Notebook: mutations in a minibinder against an unannotated bacterial protein

The target is an unannotated protein from Bacteria, and the sequence used may be one domain of it.

Target sequence: MSELDITVKDVSGAQRQEVTVPGNAAALKIIAALVNQMNLPVNSPDNTPMSYKFHHEETGRQIKDEMTLLEAGVSNGDSLRLVPEIVAG
Starting binder, a 94-residue minibinder: QKFNIVKFKDGGFRFRIKQHIISKREIAEAAAKEVKEKLKELRKIDPKLYKKLSAKVEKLSKELEKVGDDDDEKLNKLYQEFFFILIYLLKALQ

The two are predicted to dock like this:
Amino acid sequence: MSELDITVKDVSGAQRQEVTVPGNAAALKIIAALVNQMNLPVNSPDNTPMSYKFHHEETGRQIKDEMTLLEAGVSNGDSLRLVPEIVAG
Amino acid sequence: QKFNIVKFKDGGFRFRIKQHIISKREIAEAAAKEVKEKLKELRKIDPKLYKKLSAKVEKLSKELEKVGDDDDEKLNKLYQEFFFILIYLLKALQ
Repeated sequence: MSELDITVKDVSGAQRQEVTVPGNAAALKIIAALVNQMNLPVNSPDNTPMSYKFHHEETGRQIKDEMTLLEAGVSNGDSLRLVPEIVAG
Repeated sequence: QKFNIVKFKDGGFRFRIKQHIISKREIAEAAAKEVKEKLKELRKIDPKLYKKLSAKVEKLSKELEKVGDDDDEKLNKLYQEFFFILIYLLKALQ
């Protein structure tokens, strides 16, 4: 089983977590788990659901929900930021 | 180093999470600090919005000072208030 040791941050930088995740799991599933674990808002103030994306800090690229982290080129020691879709527009 | 093991029931994977154990107060205070830093950038761009948001941030900061350290629900609510102000600031600074 290919595992990745990564750092995950919220958009504010207030929360940082070091995690070991399966590199062959879809990004969307990992995101859902981390949003819950980090107590991030799941609804915006106007009561619409929030969507988060991984931003891969080393490459500056957003990871598509259906990709695995290995497919996206994430390596051990890399940093991912959970960015709400409403910021990206 | 402390960490939690988190298991997910969708059948496909499990996580191991190493967390620094930080209090919910520290999380809310860090978010407030980031908001205050971004507000400084807004002052030159939109002074009216700066004054409005600064008043709101000051009110929330005073509420945070009053909250007990074990009031996790209120601390998390204040974290989320600062989180959404930060999102708004990031859009305004684009």

The structures and the effects on binding given here all came from computer prediction; they are plausible estimates, and nothing was measured.

1. Round 1 combined p.Ile17Thr, in the binder's second strand, with p.Ile27Leu, in its first helix. The pair was predicted to weaken binding, and the reference stayed as it was. In the reference, Ile17 packed on the target's Gln17, Val19 and Gln37, while Ile27 packed on the target's Gln15. The model could not place either replacement with confidence, so the new contacts are unknown. Threonine is more polar than isoleucine and may have suited the strand position less well, but the pair cannot be separated.

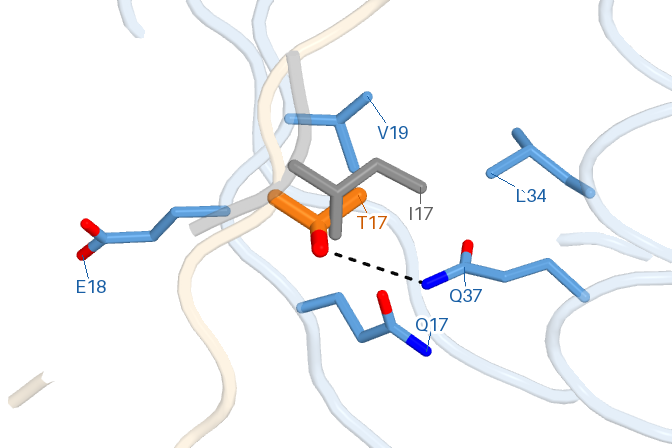
Close-up of p.Ile17Thr with the target's Gln17, Glu18, Val19, Leu34 and Gln37; the old side chain is gray, the new one orange and the target's residues blue. Only one of the repeated predictions is pictured each time, with dashes for its possible hydrogen bonds; the text follows the consensus of the predictions, so the two can differ.

2. Round 2 tested p.Gln80His, in the binder's third helix. The mutation was predicted to be helpful, and the design carrying it became the reference. Gln80 had packed on the target's Pro41. His80 kept that contact, and its side chain added a hydrogen bond to the backbone of the target's Asn39. The likely benefit is a polar contact gained without giving up the packing.

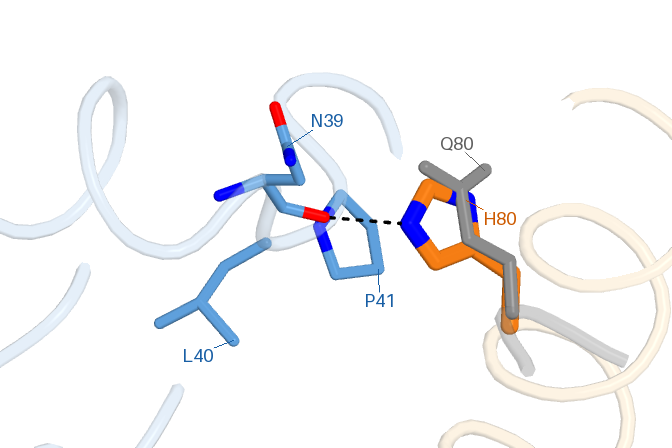
Close-up of p.Gln80His with the target's Asn39, Leu40 and Pro41.

3. Round 3 paired p.Phe15Ser, in the second strand, with p.Phe84Tyr, in the third helix. The calculation disfavored the double mutant, which was dropped. Phe15 had packed on the target's Val21, Ala33 and Leu34; Ser15 held no steady contact. Tyr84 stayed against Pro41, Ser44 and Pro45 and gained a side-chain hydrogen bond to the backbone of Asn43, but lost Met50. The binder also shifted on the target: its Lys9 formed a salt bridge with Asp5, while Phe8 lost Ala33 and Phe13 lost Pro22 and Ala25. A small polar serine probably could not replace the phenylalanine's greasy surface, though the share owed to each mutation is unknown.

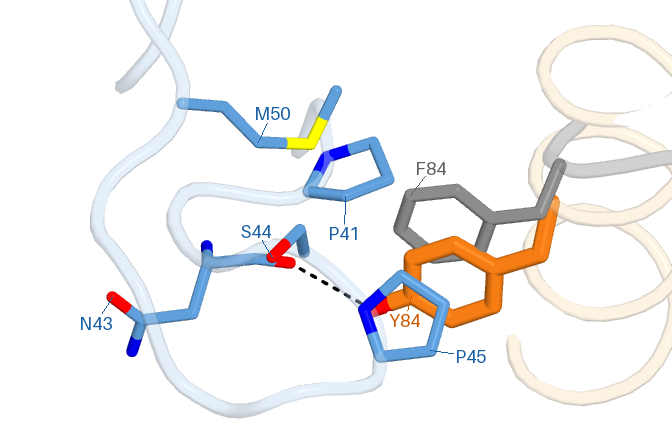
Close-up of p.Phe84Tyr with the target's Pro41, Asn43, Ser44, Pro45 and Met50.

4. Round 4 made one change near the end of the third helix, p.Ile87Tyr. It was predicted to bind worse than the reference, which was kept. Ile87 had packed on the target's Pro84. Tyr87 held on to Pro84 and reached Ile86 as well, so the listed contacts grew while the prediction fell. They do not explain the result.

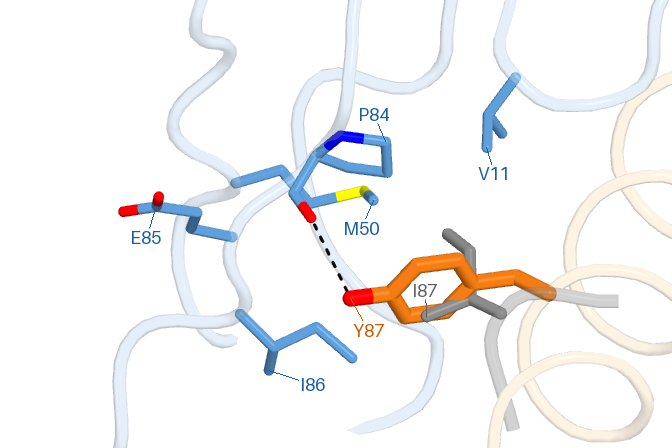
Close-up of p.Ile87Tyr with the target's Val11, Met50, Pro84, Glu85 and Ile86.

5. Round 5 joined p.His20Asn, in a binder loop, to p.Phe83Leu, in the third helix. The combination was superior by the score, and both mutations entered the reference. His20 had only grazed the target's Arg16 and Glu18, and Asn20 made no more than slight contact with Arg16. Phe83 had packed on Val11, Pro41, Tyr52 and Pro84, whereas Leu83 kept only Pro41. Elsewhere, the binder's Tyr79 began to pack on Gln15. A design with fewer direct contacts at position 83 was thus preferred, which the contacts do not account for, and the two mutations were not tested apart.

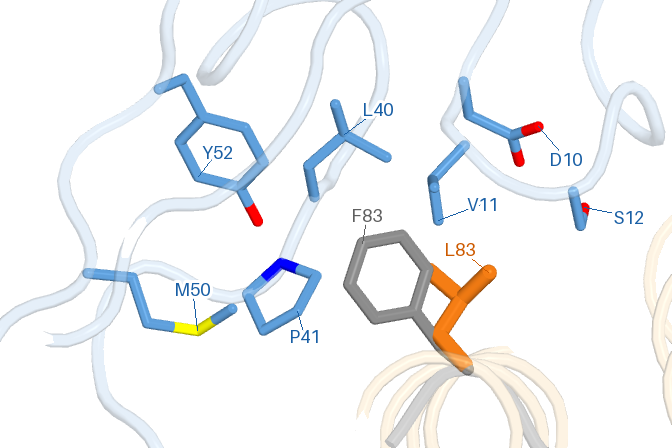
Close-up of p.Phe83Leu with the target's Asp10, Val11, Ser12, Leu40, Pro41, Met50 and Tyr52.

6. Round 6 brought together p.Phe13Trp, in the second strand, and p.His80Leu, in the third helix. This pair was predicted to be strongly harmful, and neither mutation was kept. Phe13 had packed on the target's Pro22, Lys29 and Ile30; Trp13 packed on Val21 and Pro22. Leu80 lost both the hydrogen bond to the backbone of Asn39 and the packing on Pro41 that His80 had supplied. Phe8 gained Pro22 and Ile30, and Ile27 gained Ala14, but Tyr79 lost Leu40 and Phe84 lost Met50. Leucine cannot make a side-chain hydrogen bond, which may be part of the cost, though the tryptophan could have contributed too.

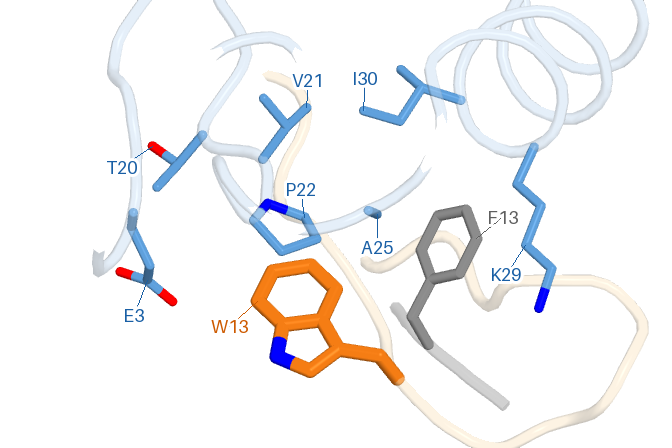
Close-up of p.Phe13Trp with the target's Glu3, Thr20, Val21, Pro22, Ala25, Lys29 and Ile30.

7. Round 7 returned to position 83 with p.Leu83Arg alone. Binding was predicted to be much weaker, and Leu83 remained in the reference. Leu83 had packed on the target's Pro41, but the model gave no trustworthy position for Arg83, so its contacts cannot be described. The likeliest reason is that a long, charged side chain suits a spot beside a proline less well than a nonpolar one.

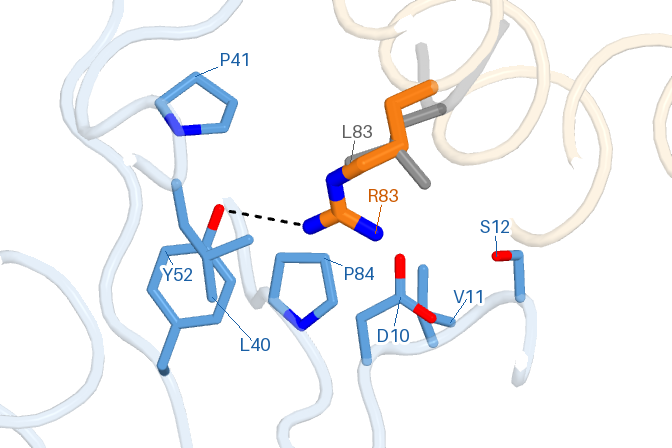
Close-up of p.Leu83Arg with the target's Asp10, Val11, Ser12, Leu40, Pro41, Tyr52 and Pro84.

8. Round 8 tried p.Leu90Met, farther along the third helix. The calculation rated it level with the reference, which was left unchanged. Leu90 had made only a glancing contact with the target's Val11, while Met90 packed on both Val11 and Val87. The binder's Phe8 also gained Ile30. Exchanging one nonpolar side chain for another of similar size is a mild change, which may be why the added contacts brought no predicted gain.

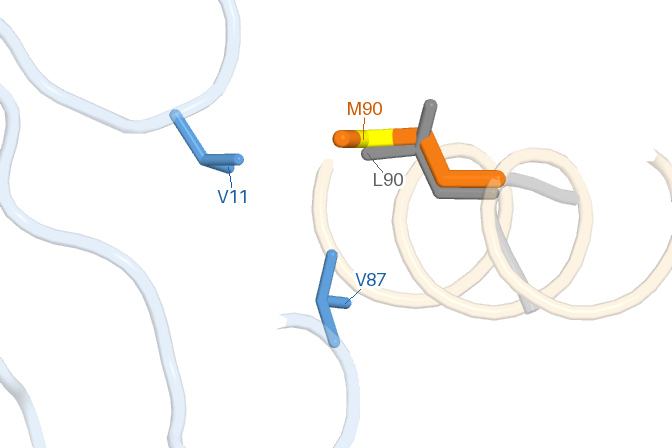
Close-up of p.Leu90Met with the target's Val11 and Val87.

9. Round 9 coupled p.Phe13Leu, in the second strand, with p.Phe84Gln, in the third helix. The double mutant was inferior by the score and was set aside. Phe13 had packed on the target's Pro22, Lys29 and Ile30; Leu13 packed on Pro22 and Ala25. Phe84 had packed on Pro41, Ser44, Pro45 and Met50. Gln84 kept Ser44 and Pro45 and added a side-chain hydrogen bond to the backbone of Asn43, while the binder's Ile87 picked up Met50. Both mutations removed an aromatic ring, and that lost nonpolar surface probably mattered, but the round does not show at which position.

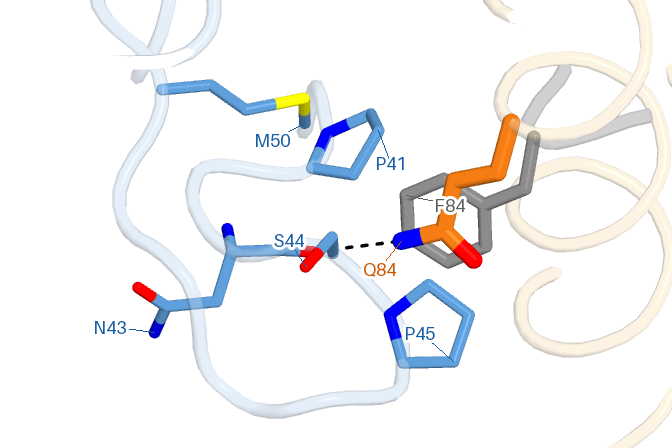
Close-up of p.Phe84Gln with the target's Pro41, Asn43, Ser44, Pro45 and Met50.

10. Round 10 changed two positions in the first helix, p.Ala31Gly and p.Glu34Lys. Together they were predicted to be harmful, and the reference did not move. Ala31 had lightly touched the target's Ser12 and Ala14, and Gly31 did the same. Glu34 had packed on Ser12, as did Lys34 despite its reversed charge. With the contacts almost identical before and after, they offer no explanation.

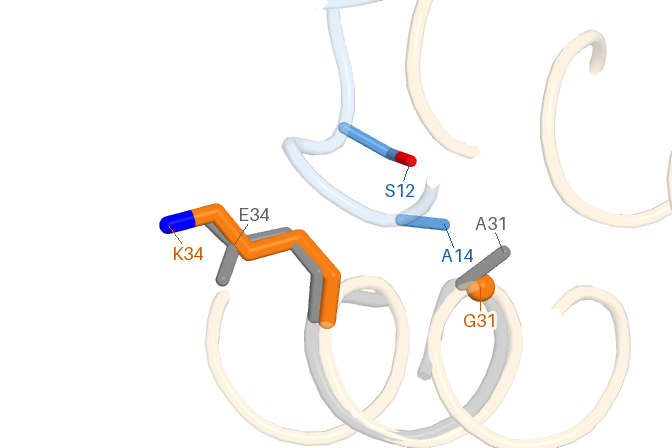
Close-up of p.Ala31Gly and p.Glu34Lys with the target's Ser12 and Ala14.

11. Round 11 stayed in the first helix with p.Ile27Met and p.Ala31Leu. The calculation strongly disfavored the pair, and both residues reverted. Met27 packed on the target's Gln15 just as Ile27 had. Leu31 turned the light touch of Ala31 on Ser12 and Ala14 into firm packing on Ser12. No lost contact accounts for so large a drop; the extra bulk of leucine at position 31 is one possible cause.

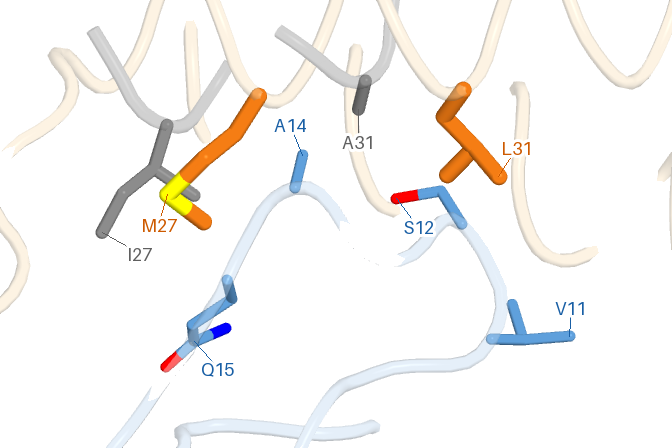
Close-up of p.Ile27Met and p.Ala31Leu with the target's Val11, Ser12, Ala14 and Gln15.

12. Round 12 examined position 27 by itself, with p.Ile27Phe. It was predicted to bind far worse, so Ile27 was retained. Phe27 still packed on the target's Gln15, the residue Ile27 had covered. Around it, the binder's Ile87 and Leu90 gained Val87, whereas Tyr79 lost its packing on Gln15. The larger aromatic ring may have disturbed its surroundings, though one lost contact is thin evidence for a large effect.

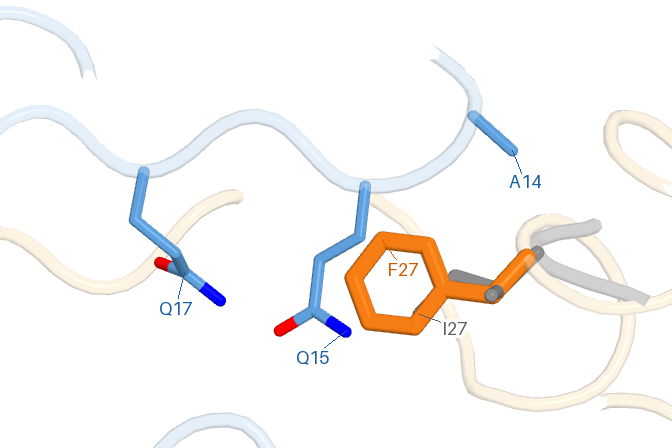
Close-up of p.Ile27Phe with the target's Ala14, Gln15 and Gln17.

13. Round 13 set p.Ala31Lys, in the first helix, beside p.Leu83Phe, in the third. Binding was predicted to suffer badly, and the reference kept Ala31 and Leu83. Lys31 formed a salt bridge with the target's Asp10, and Phe83 packed on Leu40 as well as Pro41. The binder's Glu34 gained a hydrogen bond to Ser12 and its Asn76 one to Asn39. Against this, Glu34 now lay near the like-charged Asp10 and lost its packing on Ser12, while Ile27 lost Gln15 and Ala30 lost Ala14. The new charge pairing probably did not repay the packing lost along the first helix, but the two mutations remain entangled.

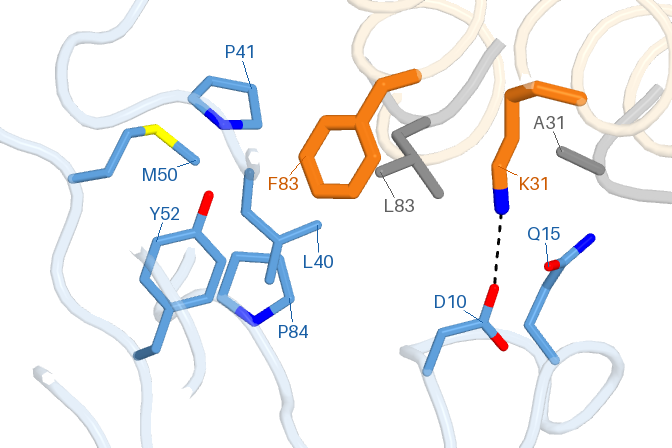
Close-up of p.Leu83Phe and p.Ala31Lys with the target's Asp10, Gln15, Leu40, Pro41, Met50, Tyr52 and Pro84.

14. Round 14 combined p.Phe8Tyr, in the first strand, with p.Tyr79Lys, in the third helix. The result was predicted to be much worse than the reference, and neither mutation went forward. Phe8 had packed on the target's Gln37, while Tyr8 packed on Ala33. Tyr79 had hydrogen-bonded to Asp10 and Gln15 and packed on Gln15 and Leu40. Lys79 kept a hydrogen bond to Gln15 and its side chain gained others to the backbone of Met38 and Asn39, but the packing and the bond to Asp10 were gone. The binder's Leu83 also lost Pro41. Lysine has no aromatic ring to cover Leu40, a plausible part of the loss.

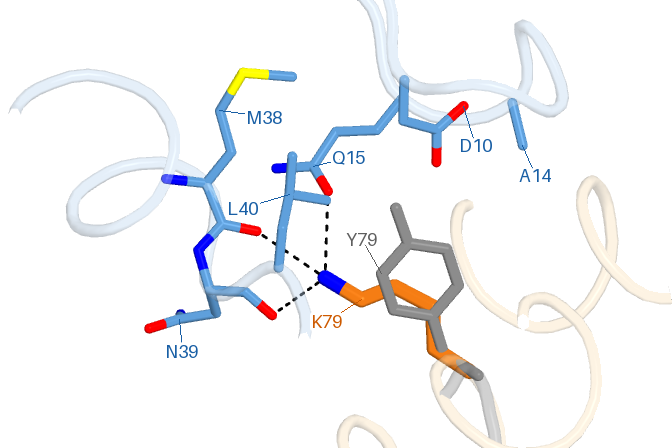
Close-up of p.Tyr79Lys with the target's Asp10, Ala14, Gln15, Met38, Asn39 and Leu40.

15. Round 15 put p.Lys9Gly, in a loop, together with p.Phe15Met, in the second strand. The pair was predicted to strengthen binding, and the design with both became the reference. Lys9 had made no steady contact, and Gly9 only brushed the target's Lys29. Phe15 had packed on Val21, Ile30, Ala33 and Leu34; Met15 kept Val21 and Leu34. Meanwhile the binder's Phe8 gained Pro22, Ala25 and Ile30, and Phe13 lost Lys29. Methionine is still nonpolar but lacks the ring, which may have left more room for Phe8; the part played by glycine is unresolved.

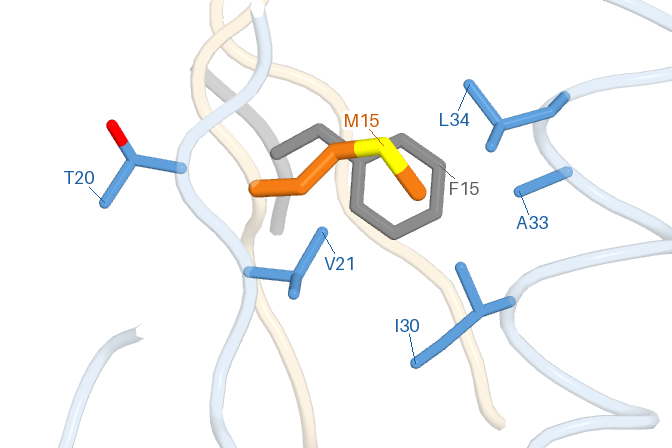
Close-up of p.Phe15Met with the target's Thr20, Val21, Ile30, Ala33 and Leu34.

16. Round 16 altered the first helix through p.Ile27Glu and p.Glu34His. It was disfavored by the calculation, and the reference was unchanged. Glu27 still packed on the target's Gln15, as Ile27 had. His34 kept the packing of Glu34 on Ser12 and added a side-chain hydrogen bond to that residue's backbone. Placing a charge where a nonpolar side chain had been is a plausible cost, but the contacts do not show it directly.

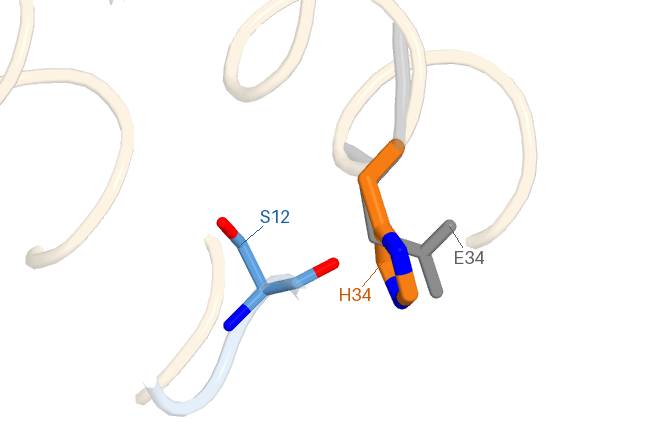
Close-up of p.Glu34His with the target's Ser12.

17. Round 17 trimmed the second strand with p.Ile17Val. The mutation was predicted to be harmless, neither better nor worse, and was not adopted. Val17 kept the packing on the target's Gln17 and Val19 but lost Gln37. Nearby, Met15 gained Ala33, and the binder's Lys18 gained a hydrogen bond from its own backbone to Gln17. Valine is slightly smaller than isoleucine but equally nonpolar, which fits so small an effect.

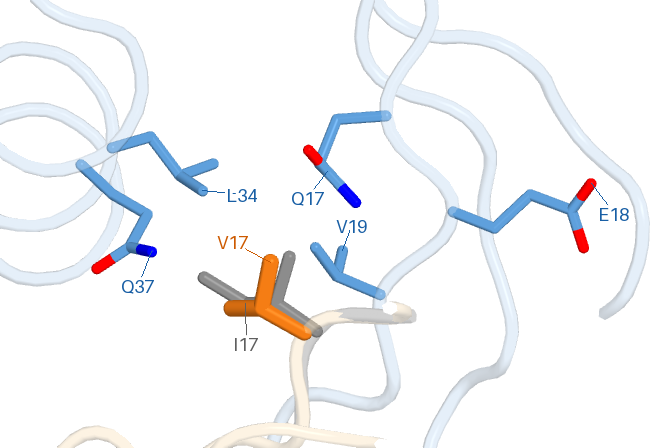
Close-up of p.Ile17Val with the target's Gln17, Glu18, Val19, Leu34 and Gln37.

18. Round 18 changed neighboring residues of the first strand, p.Lys7Pro and p.Phe8Tyr. The pair was predicted to be harmful, and the reference held. Neither Lys7 nor Pro7 had a steady contact with the target. Phe8 had packed on Pro22, Ala25, Lys29, Ile30 and Ala33, while Tyr8 packed on Lys29, Ala32 and Ala33. Phe13 gained Ile30 but lost Asn24, Met15 gained Ala33, and the binder's Val6 lost Gln37. Tyrosine's added polarity may suit this largely nonpolar patch less well, although the proline could also be responsible.

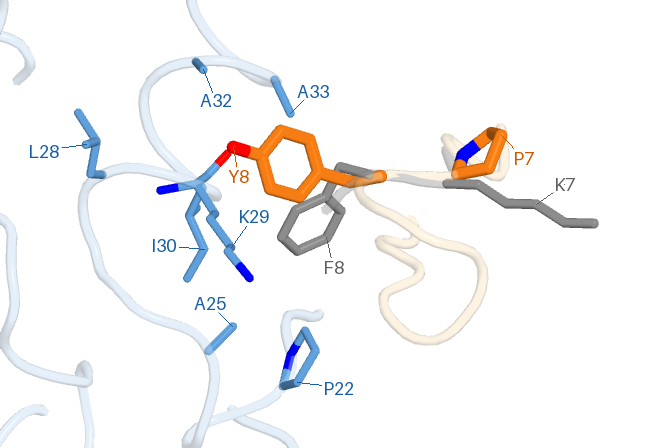
Close-up of p.Phe8Tyr and p.Lys7Pro with the target's Pro22, Ala25, Leu28, Lys29, Ile30, Ala32 and Ala33.

19. Round 19 joined p.Lys18Tyr, in the second strand, to p.Ala92Ile, near the end of the third helix. The score placed the pair on a par with the reference, which was not replaced. Lys18 had paired backbone to backbone with the target's Glu18, packed on it and formed a salt bridge with it. Tyr18 kept the backbone pairing and the packing, lost the salt bridge, and gained packing on Val19 and Thr20, a hydrogen bond to Thr20 and one from its own backbone to Gln17. Position 92 had no steady contact before or after. The binder's Gln1 gained a hydrogen bond to Glu18, and Phe84 lost Ser44. The new contacts may have offset the lost charge pairing.

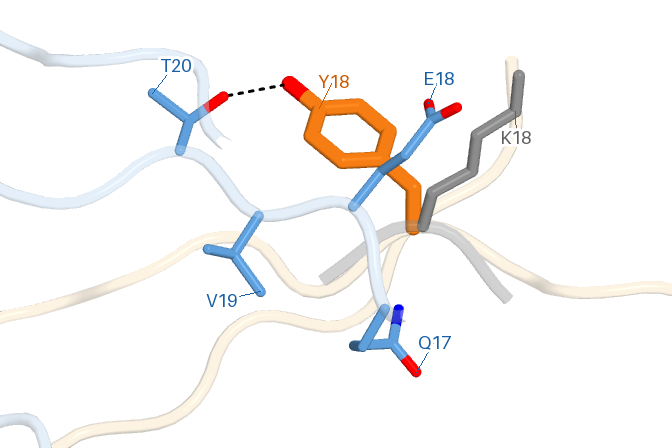
Close-up of p.Lys18Tyr with the target's Gln17, Glu18, Val19 and Thr20.

The best design overall was the one from round 15, carrying p.Gln80His, p.His20Asn, p.Phe83Leu, p.Lys9Gly and p.Phe15Met. It was predicted to bind far better than the starting design.

Final binder: QKFNIVKFGDGGFRMRIKQNIISKREIAEAAAKEVKEKLKELRKIDPKLYKKLSAKVEKLSKELEKVGDDDDEKLNKLYHEFLFILIYLLKALQ

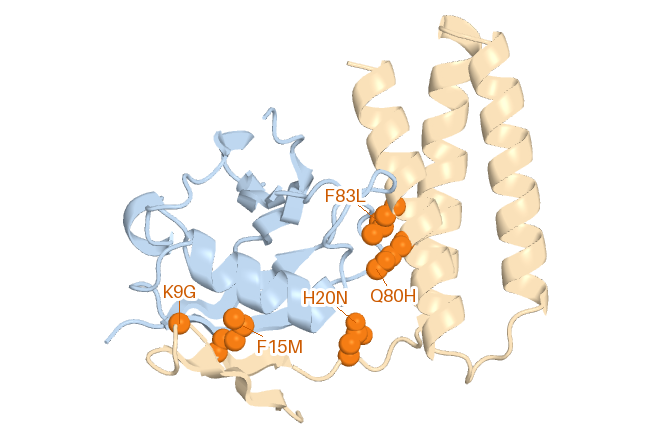
The whole final complex, with the target pale blue, the binder pale orange and the side chains that differ from the start shown as orange spheres.

What this target wants from a binder, as far as the predictions show, is nonpolar cover on two faces, with polar contacts at chosen points. On the first face, Phe8, Phe13 and Met15 of the binder cover the target's Pro22, Ala25, Ile30 and Leu34. The predictions favor keeping phenylalanine at 8 and 13, although every alternative there was tested alongside another mutation. At 15, methionine was favored and serine was not, again only in pairs. Position 17 accepted valine in place of isoleucine, while threonine appeared only in a losing pair. Position 18 tolerated tyrosine, tested with a change at 92, so the lysine's salt bridge to the target's Glu18 does not look essential.

On the second face, the third helix lies against the target's Leu40, Pro41, Pro45 and Met50. Histidine at 80 is the best-supported choice, having helped when tested alone. Position 83 favors leucine, and arginine there was strongly disfavored by itself. Phenylalanine at 84 and tyrosine at 79 are worth keeping, with the caution that their replacements were tested only in pairs. Isoleucine at 87 was preferred to tyrosine.

The first helix, beside the target's Ser12, Ala14 and Gln15, rewarded no change. Phenylalanine at 27 was strongly disfavored alone, and every pair that altered position 27, 31 or 34 also lost, so the predictions favor leaving Ile27, Ala31 and Glu34 in place. The broader caution is to avoid charge at nonpolar contact points, and not to judge a mutation by its number of contacts: several designs gained contacts and were still predicted to bind worse.